# Designing a nanobody against a DUF2493 domain-containing protein

The target was a DUF2493 domain-containing protein from Aquabacterium olei.

Target sequence: MRVLVCGGLEADDQHAVFHALDLVLTRYQVTVLIHGAARGADTLADQWAVARGIERQVFPVPPEQWERVGLAASPLRNTRMLVAGRPDALVAFPGGPGTEDMVNQARVAGLPVWRPYG

Starting nanobody, numbered sequentially along the chain: QVQLQESGGGLVQAGGSLRLSCAASGNIFSIIAEGWYRQAPGKEREFVAGIDDGGSITYADSVKGRFTISRDNAKNTVYLQMNSLKPEDTAVYYCAVLTLSPRDRSRTRSYWGQGTQVTVSS

The predicted pose of the binder on its target:
């Protein structure tokens, strides 16, 4: 199972992030953790994957995208995570409008979305 | 309806440092990304550094290791700390933000500051 994670800077509780992702492990084999290299939830999920020996696929916004499409590069990175990352599910921790963009794109793509903390 | 106010530009000798600030006001809760661009005389505007609302940070290769972008959420201000400045860093620096429309999630809008001059003398 390929798991995509998102959330904002306020998702800074390591125990809460690890607990939610460990609950996924109780039901599924997680083979890849996918995230966008953001601070907060992405960083904590990355640390979780390292601690559990799970492969990571990281999607930072490349500099040429910022030059080519300007600030739209950020929501396009979310699209690349869906298209190239091919996640089976999204775990969305609390966040701002960038997290809402990721959740909205996932729902349009028909991806299951779990919001463990709303 | 986001207003941007840039500050912190000026004249500095090569090897010096400057800190640029970009304070945002208005409908700031819809901002999904913020960035710095620069334009030198006779050249195209180029990307310098970007940060999204999740804290994901990207730098152009030409500034990586010398420049640091950061955000103060309490002040709605984005900073660009510029260290080890070189004459080729001389440009007008622009702050920009992207907002996500609540009514149409596929639509975004860009807002740009007026620019602040940075001049690095040899």
């Amino acid at each position: 199972m390929r798991v995509l994670v998102c959330g904002g800077l306020e998702a800074d509780d390591q125990h809460a992030v690890f607990h939610a992702l460990d609950l996924v492990l109780t039901r599924y084999q997680v083979t890849v953790l996918i995230h966008g290299a953001a601070r907060g939830a992405d960083t904590l999920a990355d640390q979780w994957a390292v601690a559990r020996g799970i492969e990571r696929q990281v999607f930072p916004v490349p500099p040429e995208q910022w030059e080519r499409v300007g600030l739209a590069a950020s929501p396009l990175r979310n699209t690349r995570m869906l298209v190239a990352g091919r996640p089976d599910a999204l775990v969305a921790f609390p966040g701002g409008p960038g997290t809402e963009d990721m959740v909205n794109q996932a729902r349009v793509a028909g991806l299951p979305v779990w919001r463990p903390y709303g | 309806q986001v207003q941007l106010q840039e500050s912190g530009g000026g004249l500095v000798q090569a090897g010096g440092s400057l800190r640029l600030s970009c304070a945002a006001s208005g409908n700031i809760f819809s901002i999904i990304a913020e960035g710095w661009y620069r334009q030198a005389p006779g050249k195209e505007r180029e990307f310098v550094a970007g940060i999204d609302d999740g804290g994901s940070i990207t730098y152009a290769d030409s500034v990586k290791g010398r420049f640091t972008i950061s955000r103060d959420n309490a002040k709605n201000t984005v900073y660009l700390q510029m260290n080890s400045l070189k004459p080729e860093d001389t440009a007008v620096y622009y702050c920009a933000v992207l907002t996500l429309s609540p009514r149409d999630r596929s639509r975004t809008r860009s807002y740009w500051g007026q620019g602040t001059q940075v001049t690095v003398s040899s």

All structures and effects here were computed, by comparing predicted interfaces, and none was measured.

## Trial 1: Ser30→Gly and Ser106→Thr

In the nanobody's CDR1, Ser30 grazed the target's Pro97, while Ser106 in CDR3 had no lasting contact. The predicted effect of the pair was positive, and this design became the incumbent, the basis for further swaps. Gly30 still grazed Pro97, and Thr106 brushed the target's Asn104. Such faint contacts did not explain the gain, and neither swap could be credited alone.

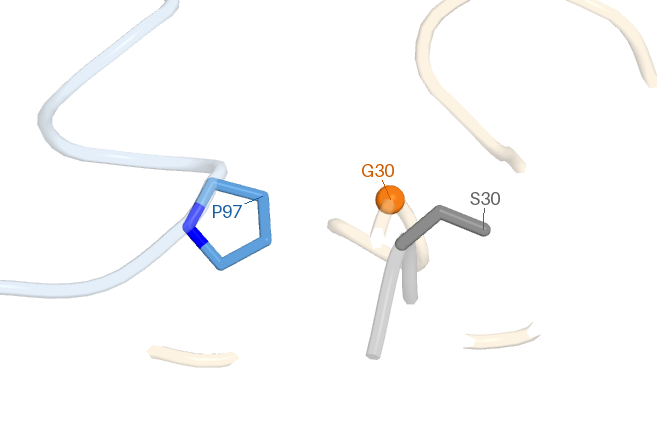
Ser30→Gly beside the target's Pro97, with the old side chain gray, the new one orange and target residues blue. Each close-up shows one of several predicted models, with close polar atoms joined by dashes; the text follows the consensus of the predictions, so the two can differ.

## Trial 2: Leu98→Val

Leu98 in CDR3 rested against the target's Leu71 and Pro75. Shortening it had a strongly negative predicted effect, and the incumbent stayed. The variant could not be placed reliably on the target. Valine is one carbon smaller and branches nearer the backbone, so it probably could not span this hydrophobic patch.

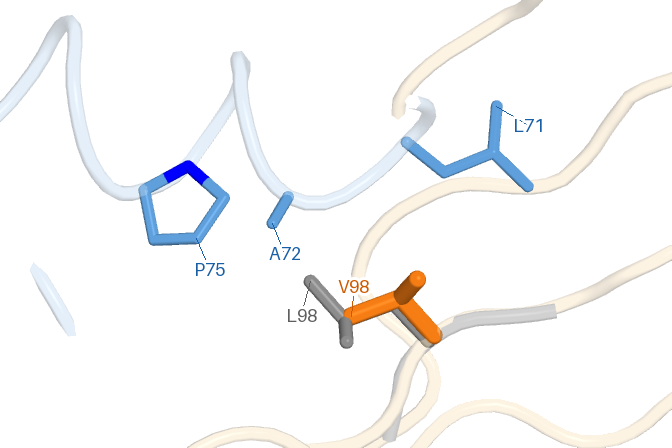
Leu98→Val with the target's Leu71, Ala72 and Pro75.

## Trial 3: Arg105→Tyr

Arg105 in CDR3 formed a salt bridge with the target's Glu100 and a backbone hydrogen bond to its Asn104. The predicted effect was negative, so arginine was kept. Tyr105 lay against Asn104 without either bond, although the nanobody's Ala33 gained contact with the target's Leu71. The bulky ring may have suited this spot poorly, offering too little in place of the lost interactions.

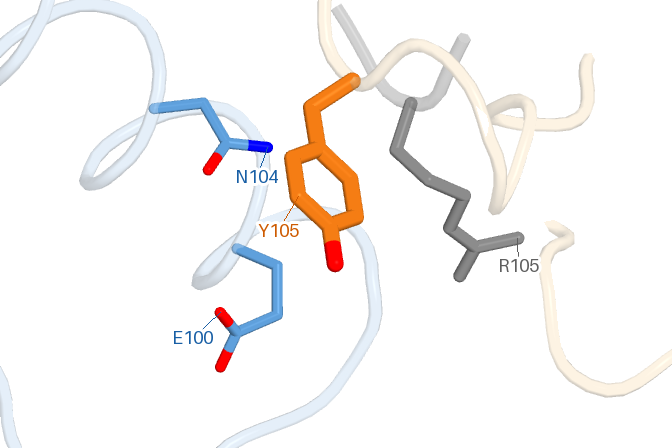
Arg105→Tyr with the target's Glu100 and Asn104.

## Trial 4: Gly30→Lys and Gly50→Trp

Gly30 in CDR1 lightly touched the target's Pro97, and Gly50 in CDR2 skimmed its Trp66. Together the swaps had a large negative predicted effect and were discarded. No dependable binding arrangement emerged. Tryptophan may have crowded a space where only glycine had fitted, though the lysine could also have contributed.

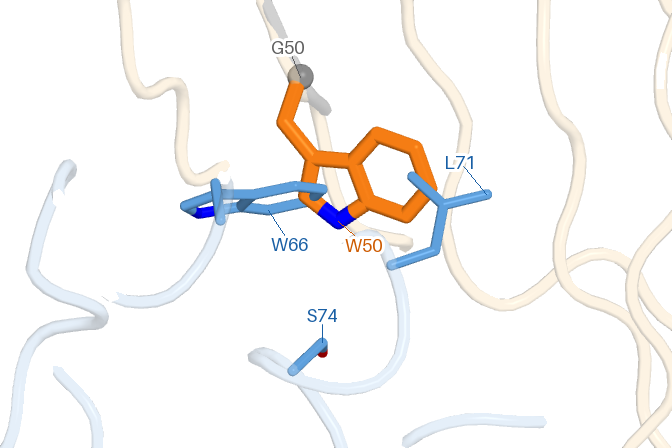
Gly50→Trp, overlaid on the earlier design's pose, with the target's Trp66, Leu71 and Ser74.

## Trial 5: Asp52→His

Asp52 in CDR2 hydrogen-bonded to the target's Ser74 and formed a salt bridge with its Arg77. With histidine, the predicted effect was sharply negative, and the incumbent held. The nanobody's position became uncertain. A larger, mostly neutral ring probably could not replace a compact carboxylate between these polar partners.

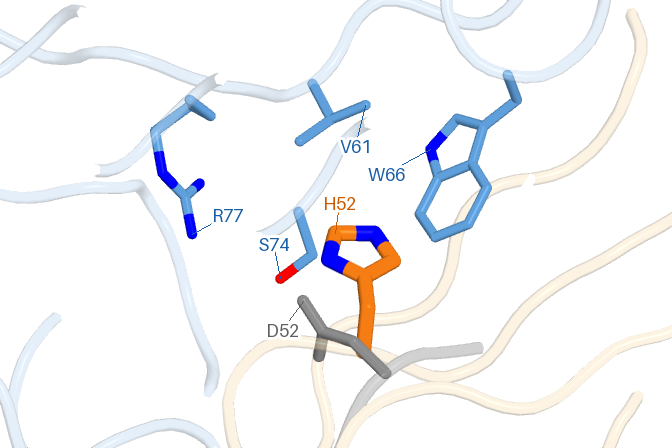
Asp52→His with the target's Val61, Trp66, Ser74 and Arg77.

## Trial 6: Thr58→His

Thr58 in CDR2 sat against the target's Pro63 and Trp66, hydrogen-bonding to the latter. The swap had a large positive predicted effect and produced a new incumbent.

His58 kept both neighbours and also reached the target's Glu67, to which its hydrogen bond shifted. The nanobody's Phe47 traded contact with Glu67 for the target's Gly70, and its Tyr37 lost a hydrogen bond to the Trp66 backbone. The nanobody's Ala33 and Asp52 settled against the target's Leu71 and Ser74, respectively. The likely advantage was a flat ring that could cover proline and tryptophan while offering a polar edge to glutamate.

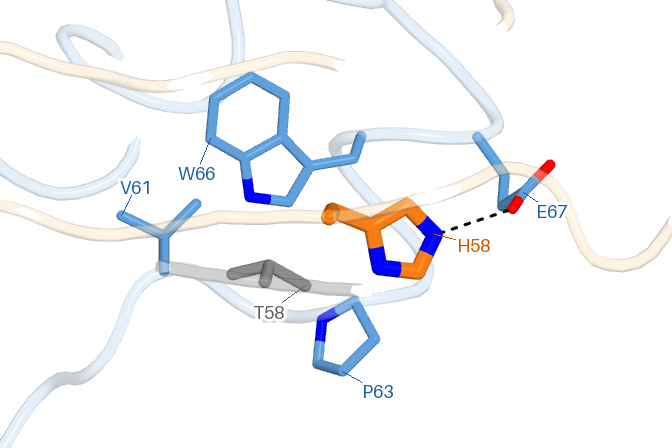
Thr58→His with the target's Val61, Pro63, Trp66 and Glu67.

## Trial 7: Ile32→Leu, Gly35→Phe, Ser56→Ala and Thr106→Asp

In CDR1, Ile32 contacted the target's Pro75 and Pro97, and Gly35 brushed its Leu71. Ser56 in CDR2 and Thr106 in CDR3 leaned on the target's Val61 and Val108, respectively. The set was dropped after a strongly negative predicted effect. No trustworthy complex was obtained. A ring replacing glycine and a charge beside valine were both plausible causes, but neither was isolated.

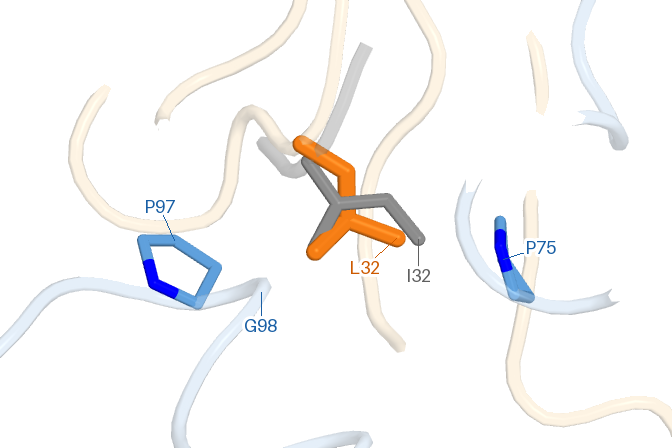
Ile32→Leu with the target's Pro75, Pro97 and Gly98.

## Trial 8: Ala96→Tyr

Ala96, at the base of CDR3, made glancing contact with the target's Leu71. The predicted effect was large and negative, leaving the incumbent in place. Tyr96 did press against Leu71, but the framework's Tyr37 lost both its side-chain contact and its hydrogen bond to that residue's backbone. The new ring may have crowded an already occupied site, although the contacts only partly explained so large a drop.

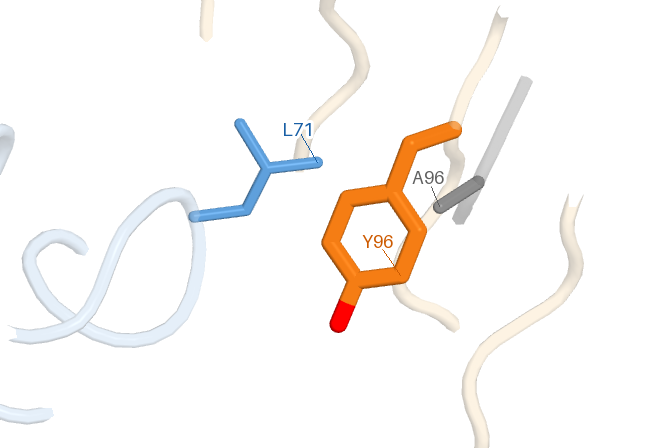
Ala96→Tyr with the target's Leu71.

## Trial 9: Thr108→Leu

Thr108 in CDR3 had no consistent partner on the target. The predicted effect was essentially neutral, and the swap was not adopted. Leu108 reached the target's Pro75, while the nanobody's Leu98 and Thr106 gained contact with the target's Ala72 and Asn104, respectively. Leucine seemed to be tolerated here, but more contacts did not amount to a better prediction.

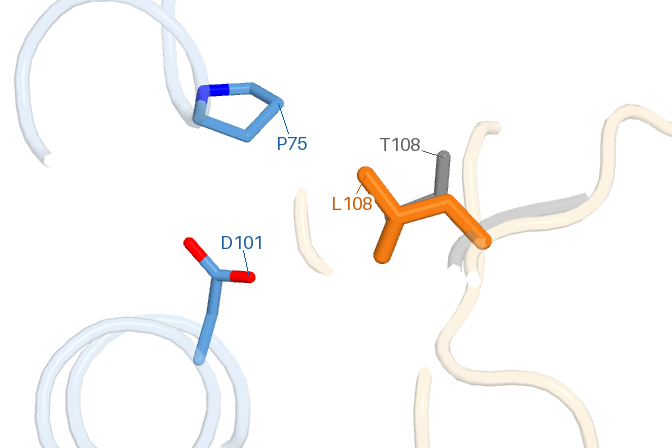
Thr108→Leu with the target's Pro75 and Asp101.

## Trial 10: Ile32→His, Gly35→Asp, Leu98→Ile and Arg105→Trp

The nanobody's Ile32, Gly35 and Leu98 shared the target's nonpolar Leu71, Pro75 and Pro97, with Gly35 only just in touch. Arg105 engaged the target's Glu100 and Asn104. A strongly negative predicted effect ruled out the combination. The modelled placement was unreliable. Polar groups beside a hydrophobic patch, an early branch at position 98 or another aromatic at 105 could each have contributed.

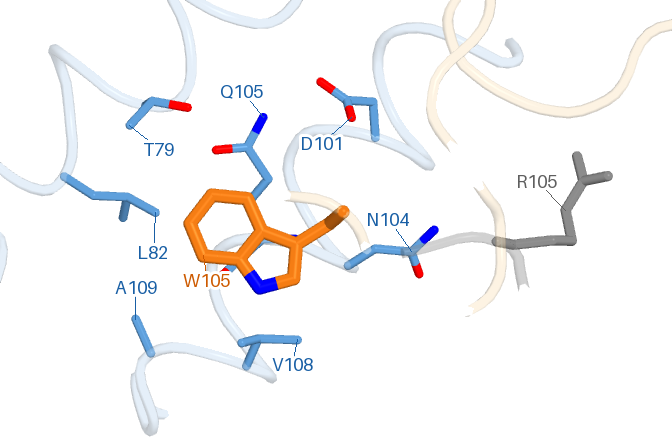
Arg105→Trp, overlaid on the earlier design's pose, with target residues including Asp101, Asn104, Gln105 and Val108.

## Trial 11: Ser56→Asp

Ser56 in CDR2 lay against the target's Val61. Here the predicted effect was negative, and serine stayed. Asp56 contacted the target's Arg39 instead, without a salt bridge. The framework's Tyr37 and Asp61 gained contacts, but the nanobody's Asp52 lost its hold on the target's Ser74, and Ile32 left the target's Pro75. Another acid near the nanobody's Asp52 and Asp53 may have shifted the loop.

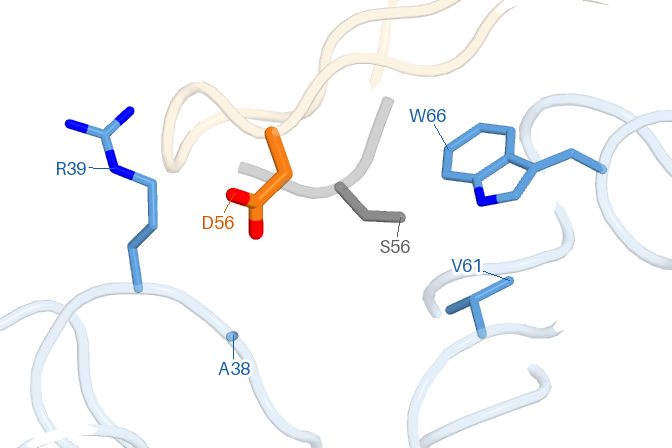
Ser56→Asp with the target's Ala38, Arg39, Val61 and Trp66.

## Trial 12: Gly50→Glu

Gly50 in CDR2 skimmed the target's Trp66 and Leu71. On its own, this swap had a large negative predicted effect and was rejected. The model found no convincing way to seat the nanobody. Read alongside the tryptophan variant, this suggested little room for a side chain, with a charge among hydrophobic neighbours perhaps adding to the cost.

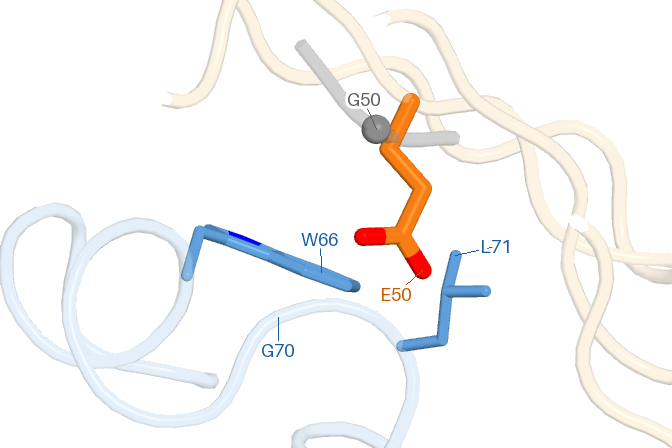
Gly50→Glu with the target's Trp66, Gly70 and Leu71.

## Trial 13: Ile31→Glu, Asp52→Gly, Asp53→Tyr and Gly54→Gln

Ile31 in CDR1 grazed the target's Pro97. In CDR2, Asp52 hydrogen-bonded to the target's Ser74, Asp53 to its Gly98 backbone, and Gly54 to its Arg39 backbone. The predicted effect was strongly negative, and none of the swaps was retained.

New contacts were nevertheless plentiful. Glu31 bonded to the target's Gly98 through the backbone, Tyr53 bonded to its Thr99, and both Tyr53 and Gln54 reached its Gly7 and Ala38. However, Gly52 lost the Ser74 hydrogen bond, and His58 lost its contact with the target's Pro63 and its bond to Glu67. The remodelled loop may have sacrificed more valuable interactions than it created.

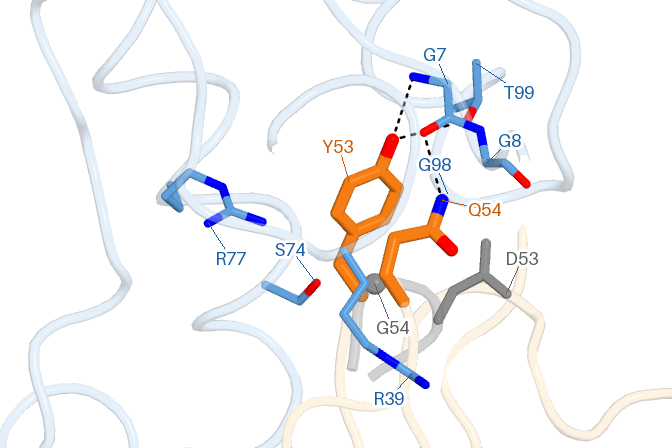
Asp53→Tyr and Gly54→Gln with target residues including Gly7, Arg39, Ser74, Gly98 and Thr99.

## Trial 14: Gly50→Asp, Gly55→Val, Ser56→Leu and Val97→Leu

In CDR2, Gly50 lay just within reach of the target's Trp66 and Leu71, Gly55 brushed its Arg39, and Ser56 contacted its Val61. Val97 in CDR3 grazed Leu71. The incumbent remained, as the predicted effect was heavily negative. No reliable bound structure resulted. Filling position 50 again was a likely cause, though the other enlarged side chains could have shared the blame.

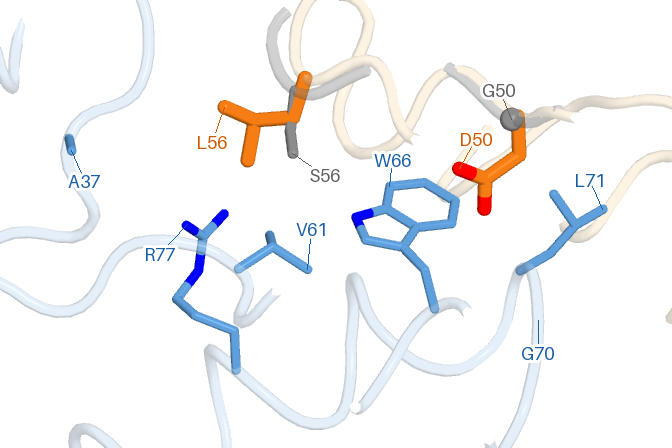
Ser56→Leu and Gly50→Asp, overlaid on the earlier design's pose, with target residues including Val61, Trp66, Leu71 and Arg77.

## Trial 15: Glu34→Met, Arg105→Pro, Thr108→Leu and Ser110→Gln

Glu34 in CDR1 lightly touched the target's Leu71. In CDR3, Arg105 held the target's Glu100 and Asn104, while Thr108 and Ser110 had no stable partners. The combined predicted effect was positive, and all four swaps entered the incumbent.

Met34 and Gln110 brushed Leu71, and Leu108 met the target's Pro75. Pro105 lay against Asn104 and kept the backbone hydrogen bond. The salt bridge disappeared, as did some contacts of the nanobody's Ile32, Tyr37 and Asp53, so that bridge was dispensable in this setting. Proline may have stiffened the loop, or methionine may have suited Leu71 better than a charge did. Only Leu108 had been tested alone, with a neutral result, so the source of the gain remained open.

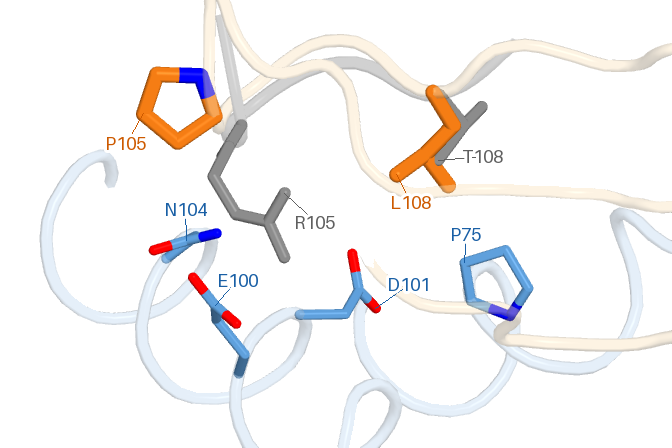
Arg105→Pro and Thr108→Leu with the target's Pro75, Glu100, Asp101 and Asn104.

## Trial 16: His58→Tyr

His58 in CDR2 covered the target's Pro63 and Trp66 and hydrogen-bonded to its Glu67 and the Pro63 backbone. Tyrosine gave a positive predicted effect and was carried forward.

Tyr58 lay against all three residues and kept the Glu67 bond, though not the one to Pro63. The nanobody's Ser56 gained a hydrogen bond to Trp66, and Phe47 reached the target's Leu71, whose backbone lost its bond to Tyr37. The larger ring probably covered the patch more fully while still donating a hydrogen bond.

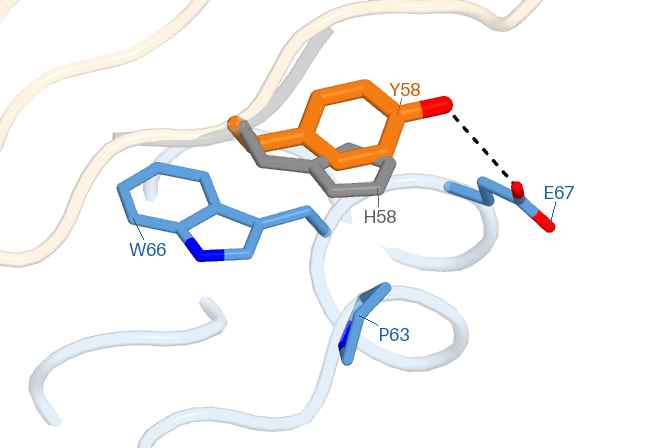
His58→Tyr with the target's Pro63, Trp66 and Glu67.

## The final design and what the target wants

The best design carried Ser30→Gly, Glu34→Met, Thr58→Tyr, Arg105→Pro, Ser106→Thr, Thr108→Leu and Ser110→Gln. Its interface was modelled with confidence, and the predicted effect relative to the start was strongly positive.

Final sequence: QVQLQESGGGLVQAGGSLRLSCAASGNIFGIIAMGWYRQAPGKEREFVAGIDDGGSIYYADSVKGRFTISRDNAKNTVYLQMNSLKPEDTAVYYCAVLTLSPRDPTRLRQYWGQGTQVTVSS

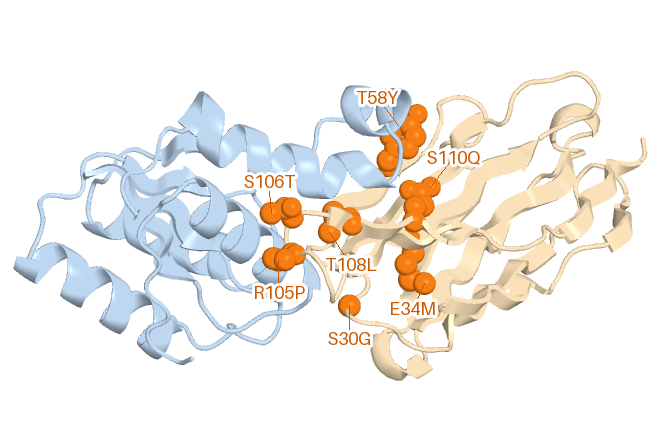
The final complex, with the target pale blue, the nanobody pale orange and side chains that differ from the start as orange spheres.

Most clearly, the predictions favored an aromatic hydrogen-bond donor at nanobody position 58, facing the target's Pro63, Trp66 and Glu67. They also favored leucine at 98 against the target's Leu71 and Pro75, aspartate at 52 beside its Ser74, and serine over aspartate at 56 near its Val61.

Further modelled support came from the nanobody's Phe47 against the target's Trp66 and Leu71, and from Ile32 and Leu100 against its Pro97 and Asp101. The nanobody's Asp53 and Gly54 bonded to the target's backbone, although none of these five positions was tested alone. Position 105 accommodated arginine or, alongside other swaps, proline.

The predictions argued against replacing the nanobody's Gly50 with anything large or acidic, placing aromatic rings at 96 or 105, and shortening Leu98. Above all, they favored keeping the established contacts of CDR2 and Leu98 over simply adding new ones.